# Substitutions in an antibody Fv against a DUF982 protein

The target, a DUF982 domain-containing protein from Ensifer (possibly one domain of it): MVESWNKCVIISLPELDGAQIVWTPNKATVLLGENWPAASGVAYFDAVDKCSDAMVGTYPWEQVRVAFIAAIAEAKVTRLR

The starting Fv, heavy chain (HC) and light chain (LC): VH: EVKLEESGGGLVQPGGSMKLSCAASGFTLSSYMINWVRQSPEKGLEWVAEINKGGNSEAIYYAESVKERFTILRDDSKSSVYLQMNSLRAEDTGIYYCSRDIAEIDGKPAILFDVWGAGTTVTVSS VL: DIQMTQSPTSLSASVGETVTITCRTSENIYKLLTWYQQKQGKSPQVLVYNANNLADGVPSRFSGSGSGTQYSLKINSLQPEDFGTYYCQHIHYDSWTFGGGTKLEIK

Backbone model:
């Protein structure tokens, strides 16, 4: 069974060519760690922590999506979906 | 073989209620997001509502024109999506389609409704 | 909200001609724009997704282009079966928007 969020998030990041589709905490972790405009802010670190917790099975995946969207808004990352 | 089929349309008075059904066949409904889109001569195609795959209520969205009057529901065990319409108005008249929302192709983001039903007609008239 | 303006509203052309339909947006939509064809009495069918990708089974005489806030659908060597109504579509966050439509009539 392929695990994913019930709805994706699509964003545009300055350093990446093309829009990025995110279905999982795993993908979100990579973008937050490697491609985020600024590794700072309350929502940023909350999203990082919740993604980590979800990957070890200690946090609900759908609520990680909510935290990720908050980090998008905090960093003023363009959200396409 | 992939198919969506709408039903439940008909004539209804202003202020009335109606429930539309969208039956899926040829694919696993729980793996897809589903949208309702309506069509009228005056407005053309107009998006109505979206329900996420699974049952997660946090990713259900409505057009402003139908918010708090319409409810989109899914029952994956019956391979069906529903649109409960309350407090109907003349401007809700139209052909109602359900459509399968696909968010990516070959690992890249895509935005399209790749499967549409044939539609069911709702007429709100006194 | 993203405003979408589709033009022209209607168009008449002869078989064999080339026509272009445009969709303009109030903000950059990063090529996340899809074109649909709707024939009389039928539901819409996807033609082009993400501005310039031809959907499976669509004839190569259809092509899409554009970026930023302006997008076009081009039909080369117009055929009798191409008449109908064409719509552009975009999503902004959680809201889908369709263009107003272009009715293509064959002379």
């Amino acid at each position: 069974m392929v695990e994913s969020w019930n709805k994706c998030v699509i964003i545009s990041l300055p350093e990446l060519d093309g829009a990025q589709i995110v279905w999982t905490p795993n993908k979100a972790t990579v973008l937050l760690g490697e491609n985020w405009p600024a590794a700072s802010g309350v929502a940023y670190f909350d999203a990082v922590d919740k993604c980590s917790d979800a990957m070890v099975g200690t946090y609900p995946w759908e609520q990680v999506r909510v935290a990720f969207i908050a980090a998008i808004a905090e960093a003023k990352v363009t959200r396409l979906r | 073989e992939v198919k969506l089929e709408e039903s439940g349309g008909g004539l209804v008075q202003p202020g009335g209620s109606m429930k539309l059904s969208c039956a899926a066949s040829g694919f696993t409904l729980s793996s897809y997001m589903i949208n309702w889109v309506r069509q009228s001569p005056e407005k053309g195609l107009e998006w109505v509502a979206e329900i996420n795959k699974g049952g997660n209520s946090e990713a259900i969205y409505y057009a402003e024109s139908v918010k708090e009057r319409f409810t989109i529901l899914r029952d994956d065990s019956k391979s069906s999506v529903y649109l409960q319409m309350n407090s109907l108005r003349a401007e809700d008249t139209g052909i109602y389609y359900c459509s399968r929302d696909i968010a990516e192709i070959d690992g890249k983001p895509a935005i399209l409704f790749d499967v549409w039903g044939a539609g069911t007609t709702v007429t709100v008239s006194s | 909200d993203i405003q979408m303006t589709q033009s022209p509203t209607s168009l008449s052309a002869s078989v064999g001609e080339t026509v272009t339909i445009t969709c303009r947006t109030s903000e950059n939509i990063y090529k996340l724009l899809t074109w649909y064809q709707q024939k009389q009495g039928k539901s819409p069918q996807v033609l082009v997704y993400n501005a310039n990708n031809l959907a499976d089974g669509v004839p190569s005489r259809f092509s899409g282009s554009g970026s930023g806030t302006q997008y076009s659908l081009k039909i080369n060597s117009l055929q009798p079966e191409d008449f109908g109504t064409y719509y552009c579509q975009h999503i902004h966050y959680d809201s889908w928007t369709f263009g107003g439509g272009t009715k293509l009539e064959i002379k």

The site takes in the target's loop residues N6 to C8, A19 and W23, strand residues I10 and I21, a helical patch around E62, and the C-terminal tail, T78 to R81. Binder residues carry an HC or LC label and are numbered sequentially along each chain, not by an antibody scheme.

All structures and binding effects here are computed, not observed. Each variant is built on and compared with the reference, the best design so far.

## LC Y30N

Q: LC Y30, in CDR-L1, lies against target T78 and L80. Would the Y30N variant outcompete the reference?

A: Plausibly not; they are predicted to be evenly matched, and the reference stays. Asparagine still reaches target L80 but loses T78, suggesting that the aromatic ring adds little.

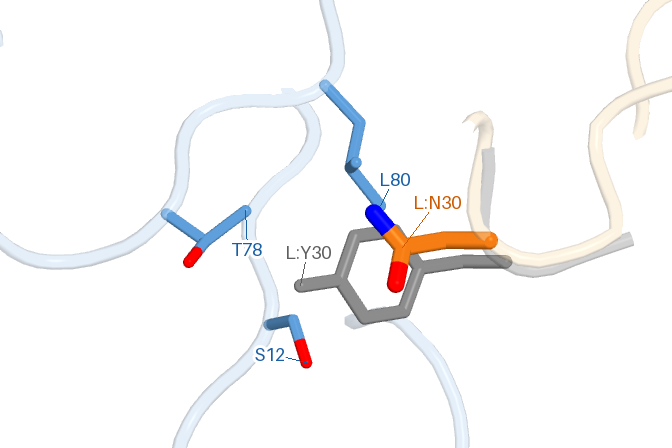
LC Y30N near target S12, T78 and L80, with the old side chain gray, the new one orange and target residues blue. Only one of the repeated predictions is pictured each time, with dashes for its possible hydrogen bonds; the text counts only contacts that most of the models share.

## LC I91R

Q: LC I91, in CDR-L3, rests against target R81. Briefly, what does I91R do to binding?

A: It is predicted to impair it, and is dropped. No reliable bound structure emerges. A long, positive side chain may be both crowded and repelled beside the target's arginine.

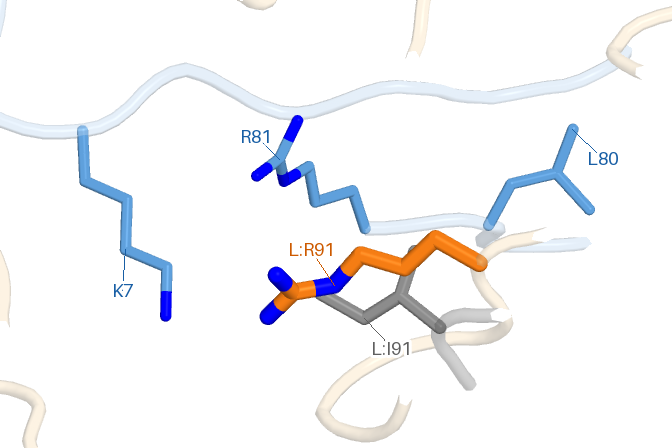
LC I91R with target K7, L80 and R81.

## LC I91Q

Q: Does LC I91Q, replacing the same isoleucine beside target R81, sacrifice binding strength?

A: Yes, predicted strength falls, so isoleucine stays. Again the binding arrangement is uncertain. Glutamine is neutral, so charge cannot explain both losses; long, polar side chains may fit poorly here.

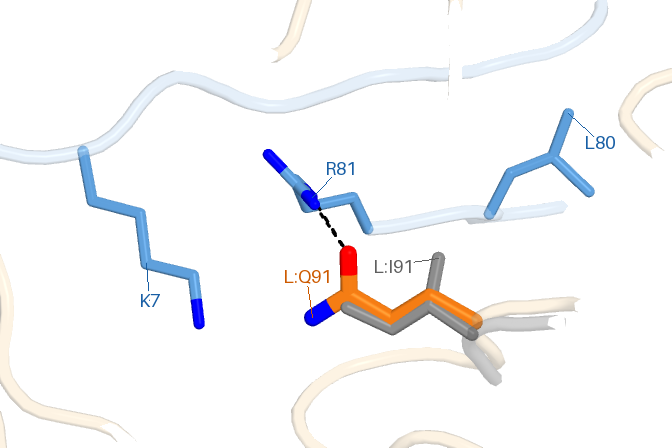
LC I91Q with target K7, L80 and R81.

## LC Y93P

Q: LC Y93, in CDR-L3, touches target R79 and makes a backbone-to-backbone hydrogen bond with L80. Does Y93P leave binding intact?

A: Yes, and it is predicted to improve it, making this variant the reference. Proline gives up that hydrogen bond but lies along target R79, L80 and R81, while HC P109 loses touch with target Q20. The ring restricts the backbone and may hold the loop in a shape that suits the tail.

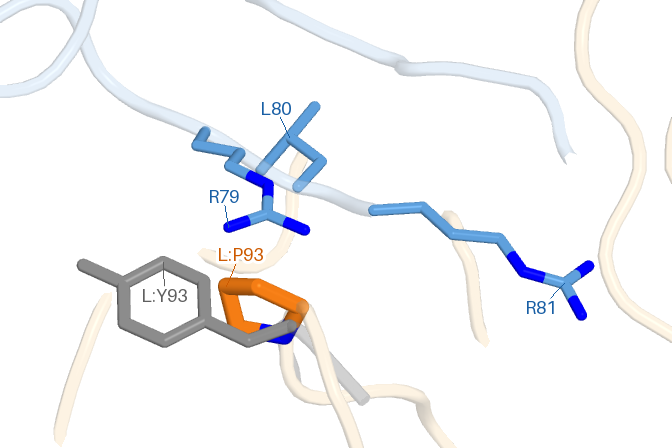
LC Y93P with target R79, L80 and R81.

## HC G54R and HC N56T

Q: In CDR-H2, HC G54 grazes target N6, and HC N56 grazes N6 and E62. Consider G54R with N56T. Do they raise, lower or preserve binding?

A: They raise predicted binding, and both enter the reference. HC R54 settles against target N6, and HC T56 hydrogen-bonds to it. Firmer contact with this asparagine probably helps, though neither substitution can be credited alone.

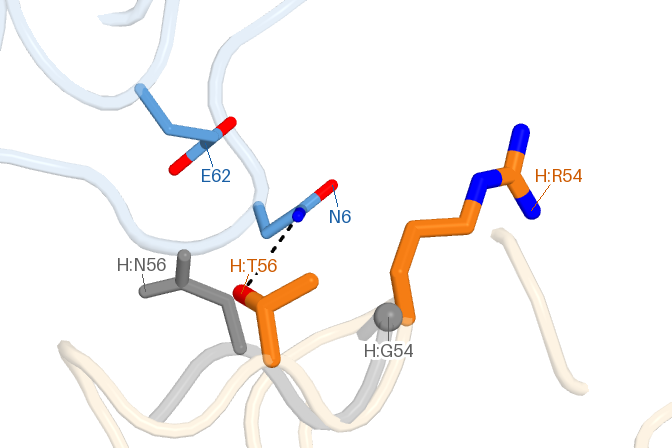
HC G54R and HC N56T with target N6 and E62.

## HC I111L

Q: HC I111, in CDR-H3, only brushes target I10. Would the I111L variant outcompete the reference?

A: No, it is predicted to lose by a wide margin and is set aside. It yields no dependable complex. So faint a contact does not explain the loss; isoleucine's branching near the backbone may support the loop's shape.

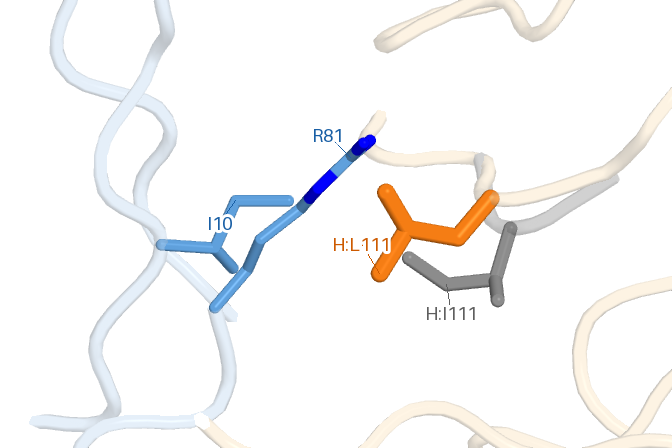
HC I111L laid onto the earlier design's pose, with target I10 and R81.

## HC D101T

Q: HC D101, in CDR-H3, forms a salt bridge with target R81. In short, how does D101T affect binding?

A: It severely impairs predicted binding, so aspartate stays. The variant cannot be placed on the target with confidence. Threonine can hydrogen-bond but lacks the negative charge that probably anchors the arginine.

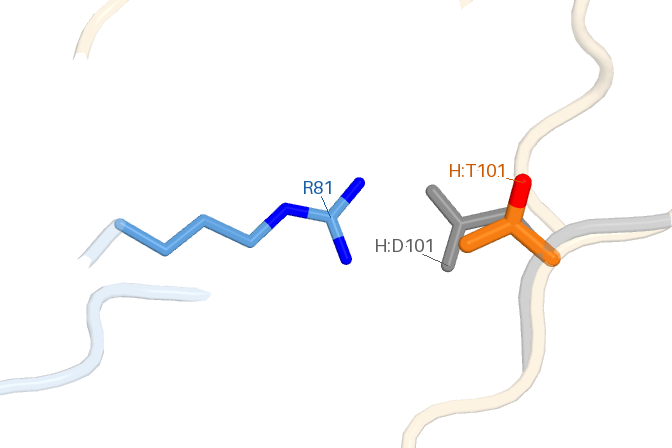
HC D101T laid onto the earlier design's pose, with target R81.

## HC N52D and HC T56V

Q: In CDR-H2, HC N52 touches target N6 and HC T56 hydrogen-bonds to it. Do N52D and T56V together sacrifice binding strength?

A: Yes, modelled strength drops, and neither is kept. HC D52 still touches target N6, but HC V56 makes no lasting contact, and a backbone hydrogen bond from LC P93 to target K7 disappears. Valine resembles threonine without the hydroxyl, which may explain the loss, though the new charge could also contribute.

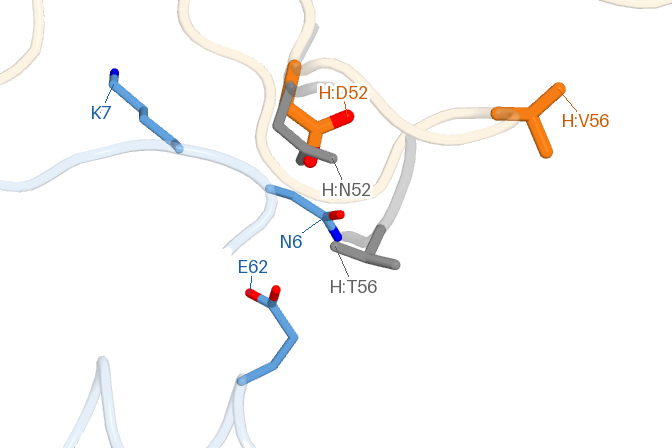
HC N52D and HC T56V with target N6, K7 and E62.

## LC P93Y and LC D94G

Q: In CDR-L3, LC P93 lines target R79 to R81 and hydrogen-bonds to K7 through its backbone, while LC D94 forms a salt bridge with target R79. Do P93Y and D94G leave binding intact?

A: No, they are predicted to impair it, and the reference stands. Tyrosine recovers its original contacts with target R79 and L80, while glycine merely skims K7, L80 and R81. The loop loses a salt bridge and probably stiffness. Since tyrosine already fares worse than proline here, glycine's share is unclear.

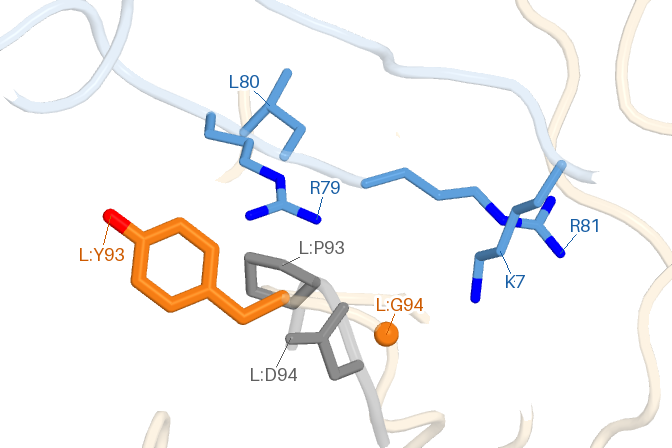
LC P93Y and LC D94G with target K7, R79, L80 and R81.

## HC N52A and HC P109F

Q: HC N52 touches target N6, and HC P109, in CDR-H3, sits on target I10, A19 and I21. Consider N52A with P109F. Does binding rise, fall or hold?

A: Predicted binding falls sharply, and both are discarded. No trustworthy bound structure results. Phenylalanine may be too bulky for this hydrophobic patch, or alanine too small to support target N6; the pair leaves this unresolved.

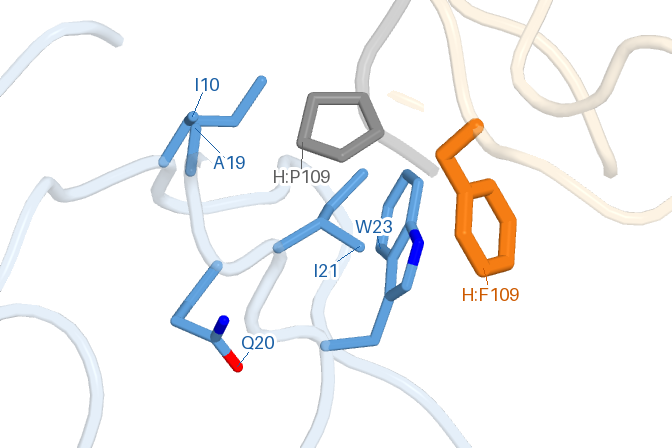
HC P109F laid onto the earlier design's pose, with target I10, A19, Q20, I21 and W23.

## HC K53H

Q: HC K53, in CDR-H2, lies against target N6 and W23 and shares a backbone hydrogen bond with N6. Would the K53H variant outcompete the reference?

A: No, it is expected to lose heavily, so lysine stays. Its placement on the target is uncertain. A shorter, rigid ring may be unable to follow the tryptophan's surface as lysine's flexible chain can.

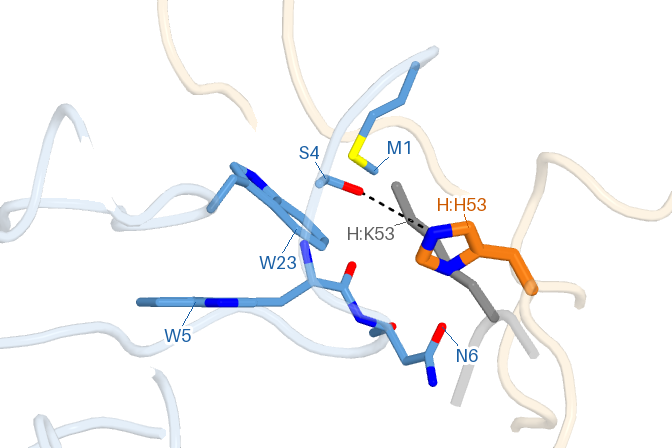
HC K53H with target M1, S4, W5, N6 and W23.

## HC R54Y

Q: HC R54 rests on target N6. Briefly, what does R54Y mean for binding?

A: A large predicted loss, and arginine stays. Tyrosine also rests on target N6, so the contacts do not explain the difference. Arginine's flexibility or charge may matter.

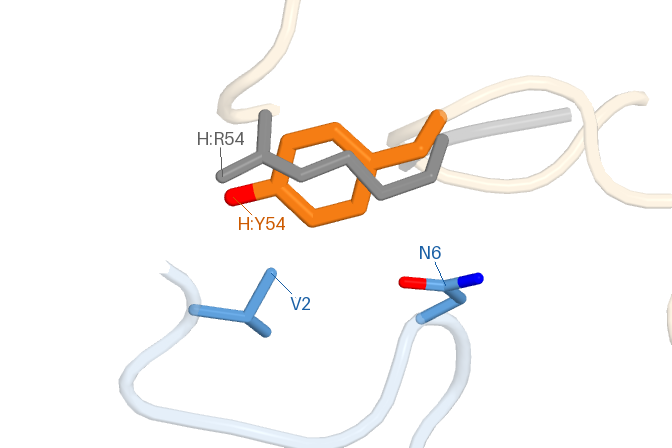
HC R54Y with target V2 and N6.

## HC E50Q

Q: HC E50, in CDR-H2, forms salt bridges with target K7 and R81. Does E50Q sacrifice binding strength?

A: Yes, predicted strength drops steeply, and glutamate is retained. No convincing complex emerges. Glutamine has nearly the same shape, which points to the negative charge as what matters between these basic residues.

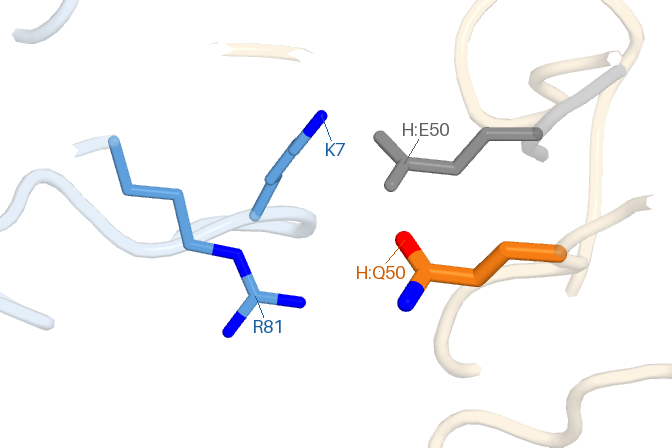
HC E50Q with target K7 and R81.

## HC A103I

Q: HC A103, in CDR-H3, touches target W23. Does A103I leave binding intact?

A: Yes, predicted binding is essentially unchanged, and the reference stays. Isoleucine reaches target I10 and I21 as well as W23. New hydrogen bonds link HC N52 to target N6's backbone, and the backbones of LC H92 and LC S95 to target R81. However, HC M33 leaves target K7 and R81, and HC E50 loses its bridge to K7. The gains and losses may cancel.

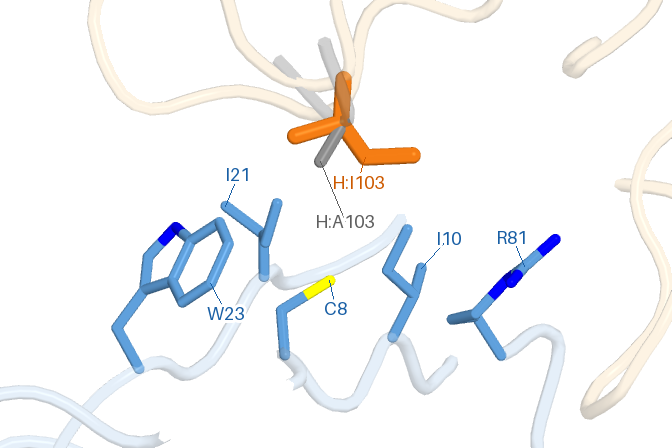
HC A103I with target C8, I10, I21, W23 and R81.

## LC I91P

Q: LC I91 still rests against target R81. Consider I91P. Does it raise, lower or preserve binding?

A: It raises predicted binding greatly, and this variant becomes the reference. Proline itself only grazes target L80, but HC I111 now lies against target I10 and R81. Target R81 loses its contact with HC M33 and its bridge to HC E50, and framework residue HC Y61 leaves target K7. The benefit seems indirect: a compact ring may stiffen CDR-L3 and let the tail settle against CDR-H3.

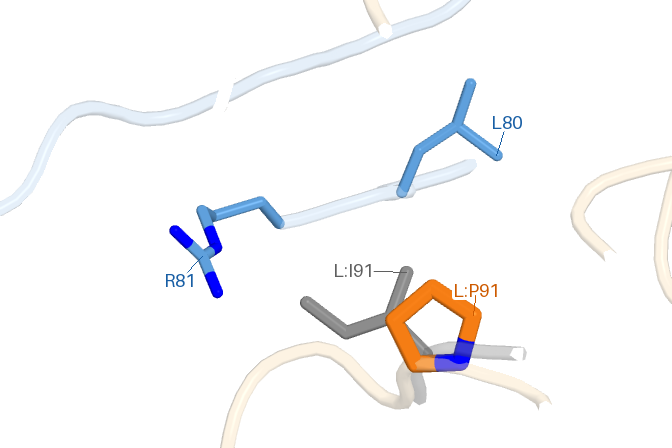
LC I91P with target L80 and R81.

## LC P91N

Q: LC P91 makes only glancing contact with target L80. Would the P91N variant outcompete the reference?

A: No, it is predicted to lose, so proline stays. Asparagine hydrogen-bonds to target L80's backbone and touches R81. HC E50 regains target R81, HC Y61 regains K7, and LC W96 meets R81, but HC I111 loses I10 and R81. Loop shape and HC I111's packing appear to outweigh the added contacts.

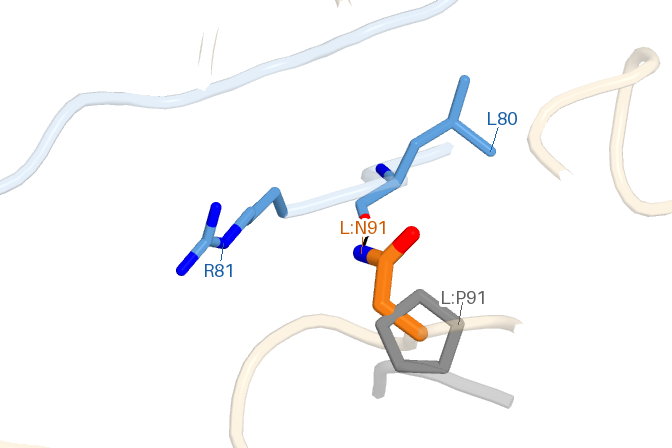
LC P91N with target L80 and R81.

## HC D101L and LC L32I

Q: HC D101 pairs with target R81, and LC L32, in CDR-L1, sits against target L80. In short, how do D101L and L32I affect binding?

A: They badly impair predicted binding, and neither is kept. No reliable bound arrangement is found. Losing the aspartate's charge is a likely cause, given D101T, while the effect of LC L32I alone is unknown.

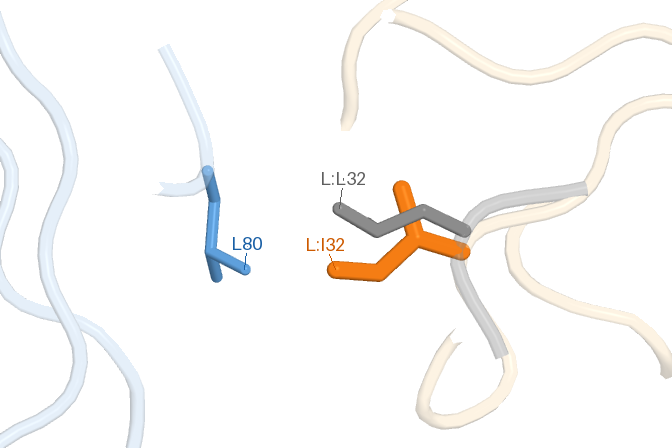
LC L32I laid onto the earlier design's pose, with target L80.

## The best design and what the target wants

The best design carries HC G54R, HC N56T, LC I91P and LC Y93P. It is predicted to bind far better than the start, with a confidently modelled interface.

Its sequence: VH: EVKLEESGGGLVQPGGSMKLSCAASGFTLSSYMINWVRQSPEKGLEWVAEINKRGTSEAIYYAESVKERFTILRDDSKSSVYLQMNSLRAEDTGIYYCSRDIAEIDGKPAILFDVWGAGTTVTVSS VL: DIQMTQSPTSLSASVGETVTITCRTSENIYKLLTWYQQKQGKSPQVLVYNANNLADGVPSRFSGSGSGTQYSLKINSLQPEDFGTYYCQHPHPDSWTFGGGTKLEIK

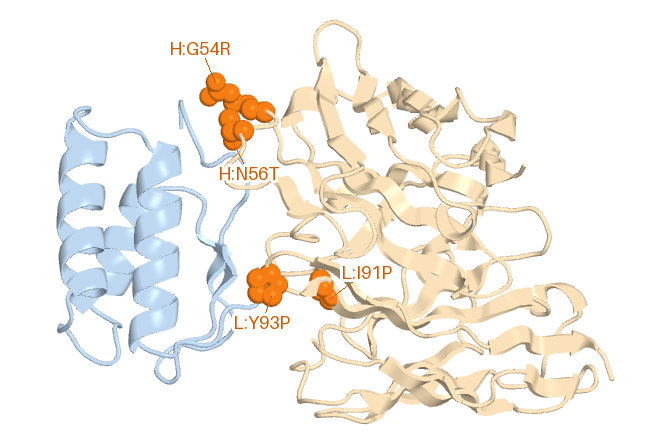
The whole final complex, with the target pale blue, the binder pale orange and side chains that differ from the start as orange spheres.

The predictions favor acidic partners for the target's basic residues: HC D101 for R81 and HC E50 for K7. LC D94 also bridges target K7 and R79, though it is never changed alone. Along the target's tail, they favor prolines at LC 91 and LC 93, with LC L32 against target L80.

Around target N6 and W23, they favor long, flexible, basic side chains at HC 53 and HC 54, alongside HC N52 and the hydroxyl of HC T56. The hydrophobic patch of target I10, A19 and I21 is covered by HC P109, with isoleucine specifically preferred at HC 111. LC 30 tolerates asparagine and HC 103 tolerates isoleucine, neither with a predicted gain.

The changes to avoid are neutralizing HC E50 or HC D101, placing histidine at HC 53 or tyrosine at HC 54, and putting polar side chains at LC 91. Charge pairing and, apparently, loop shape count for more in these predictions than simply adding contacts.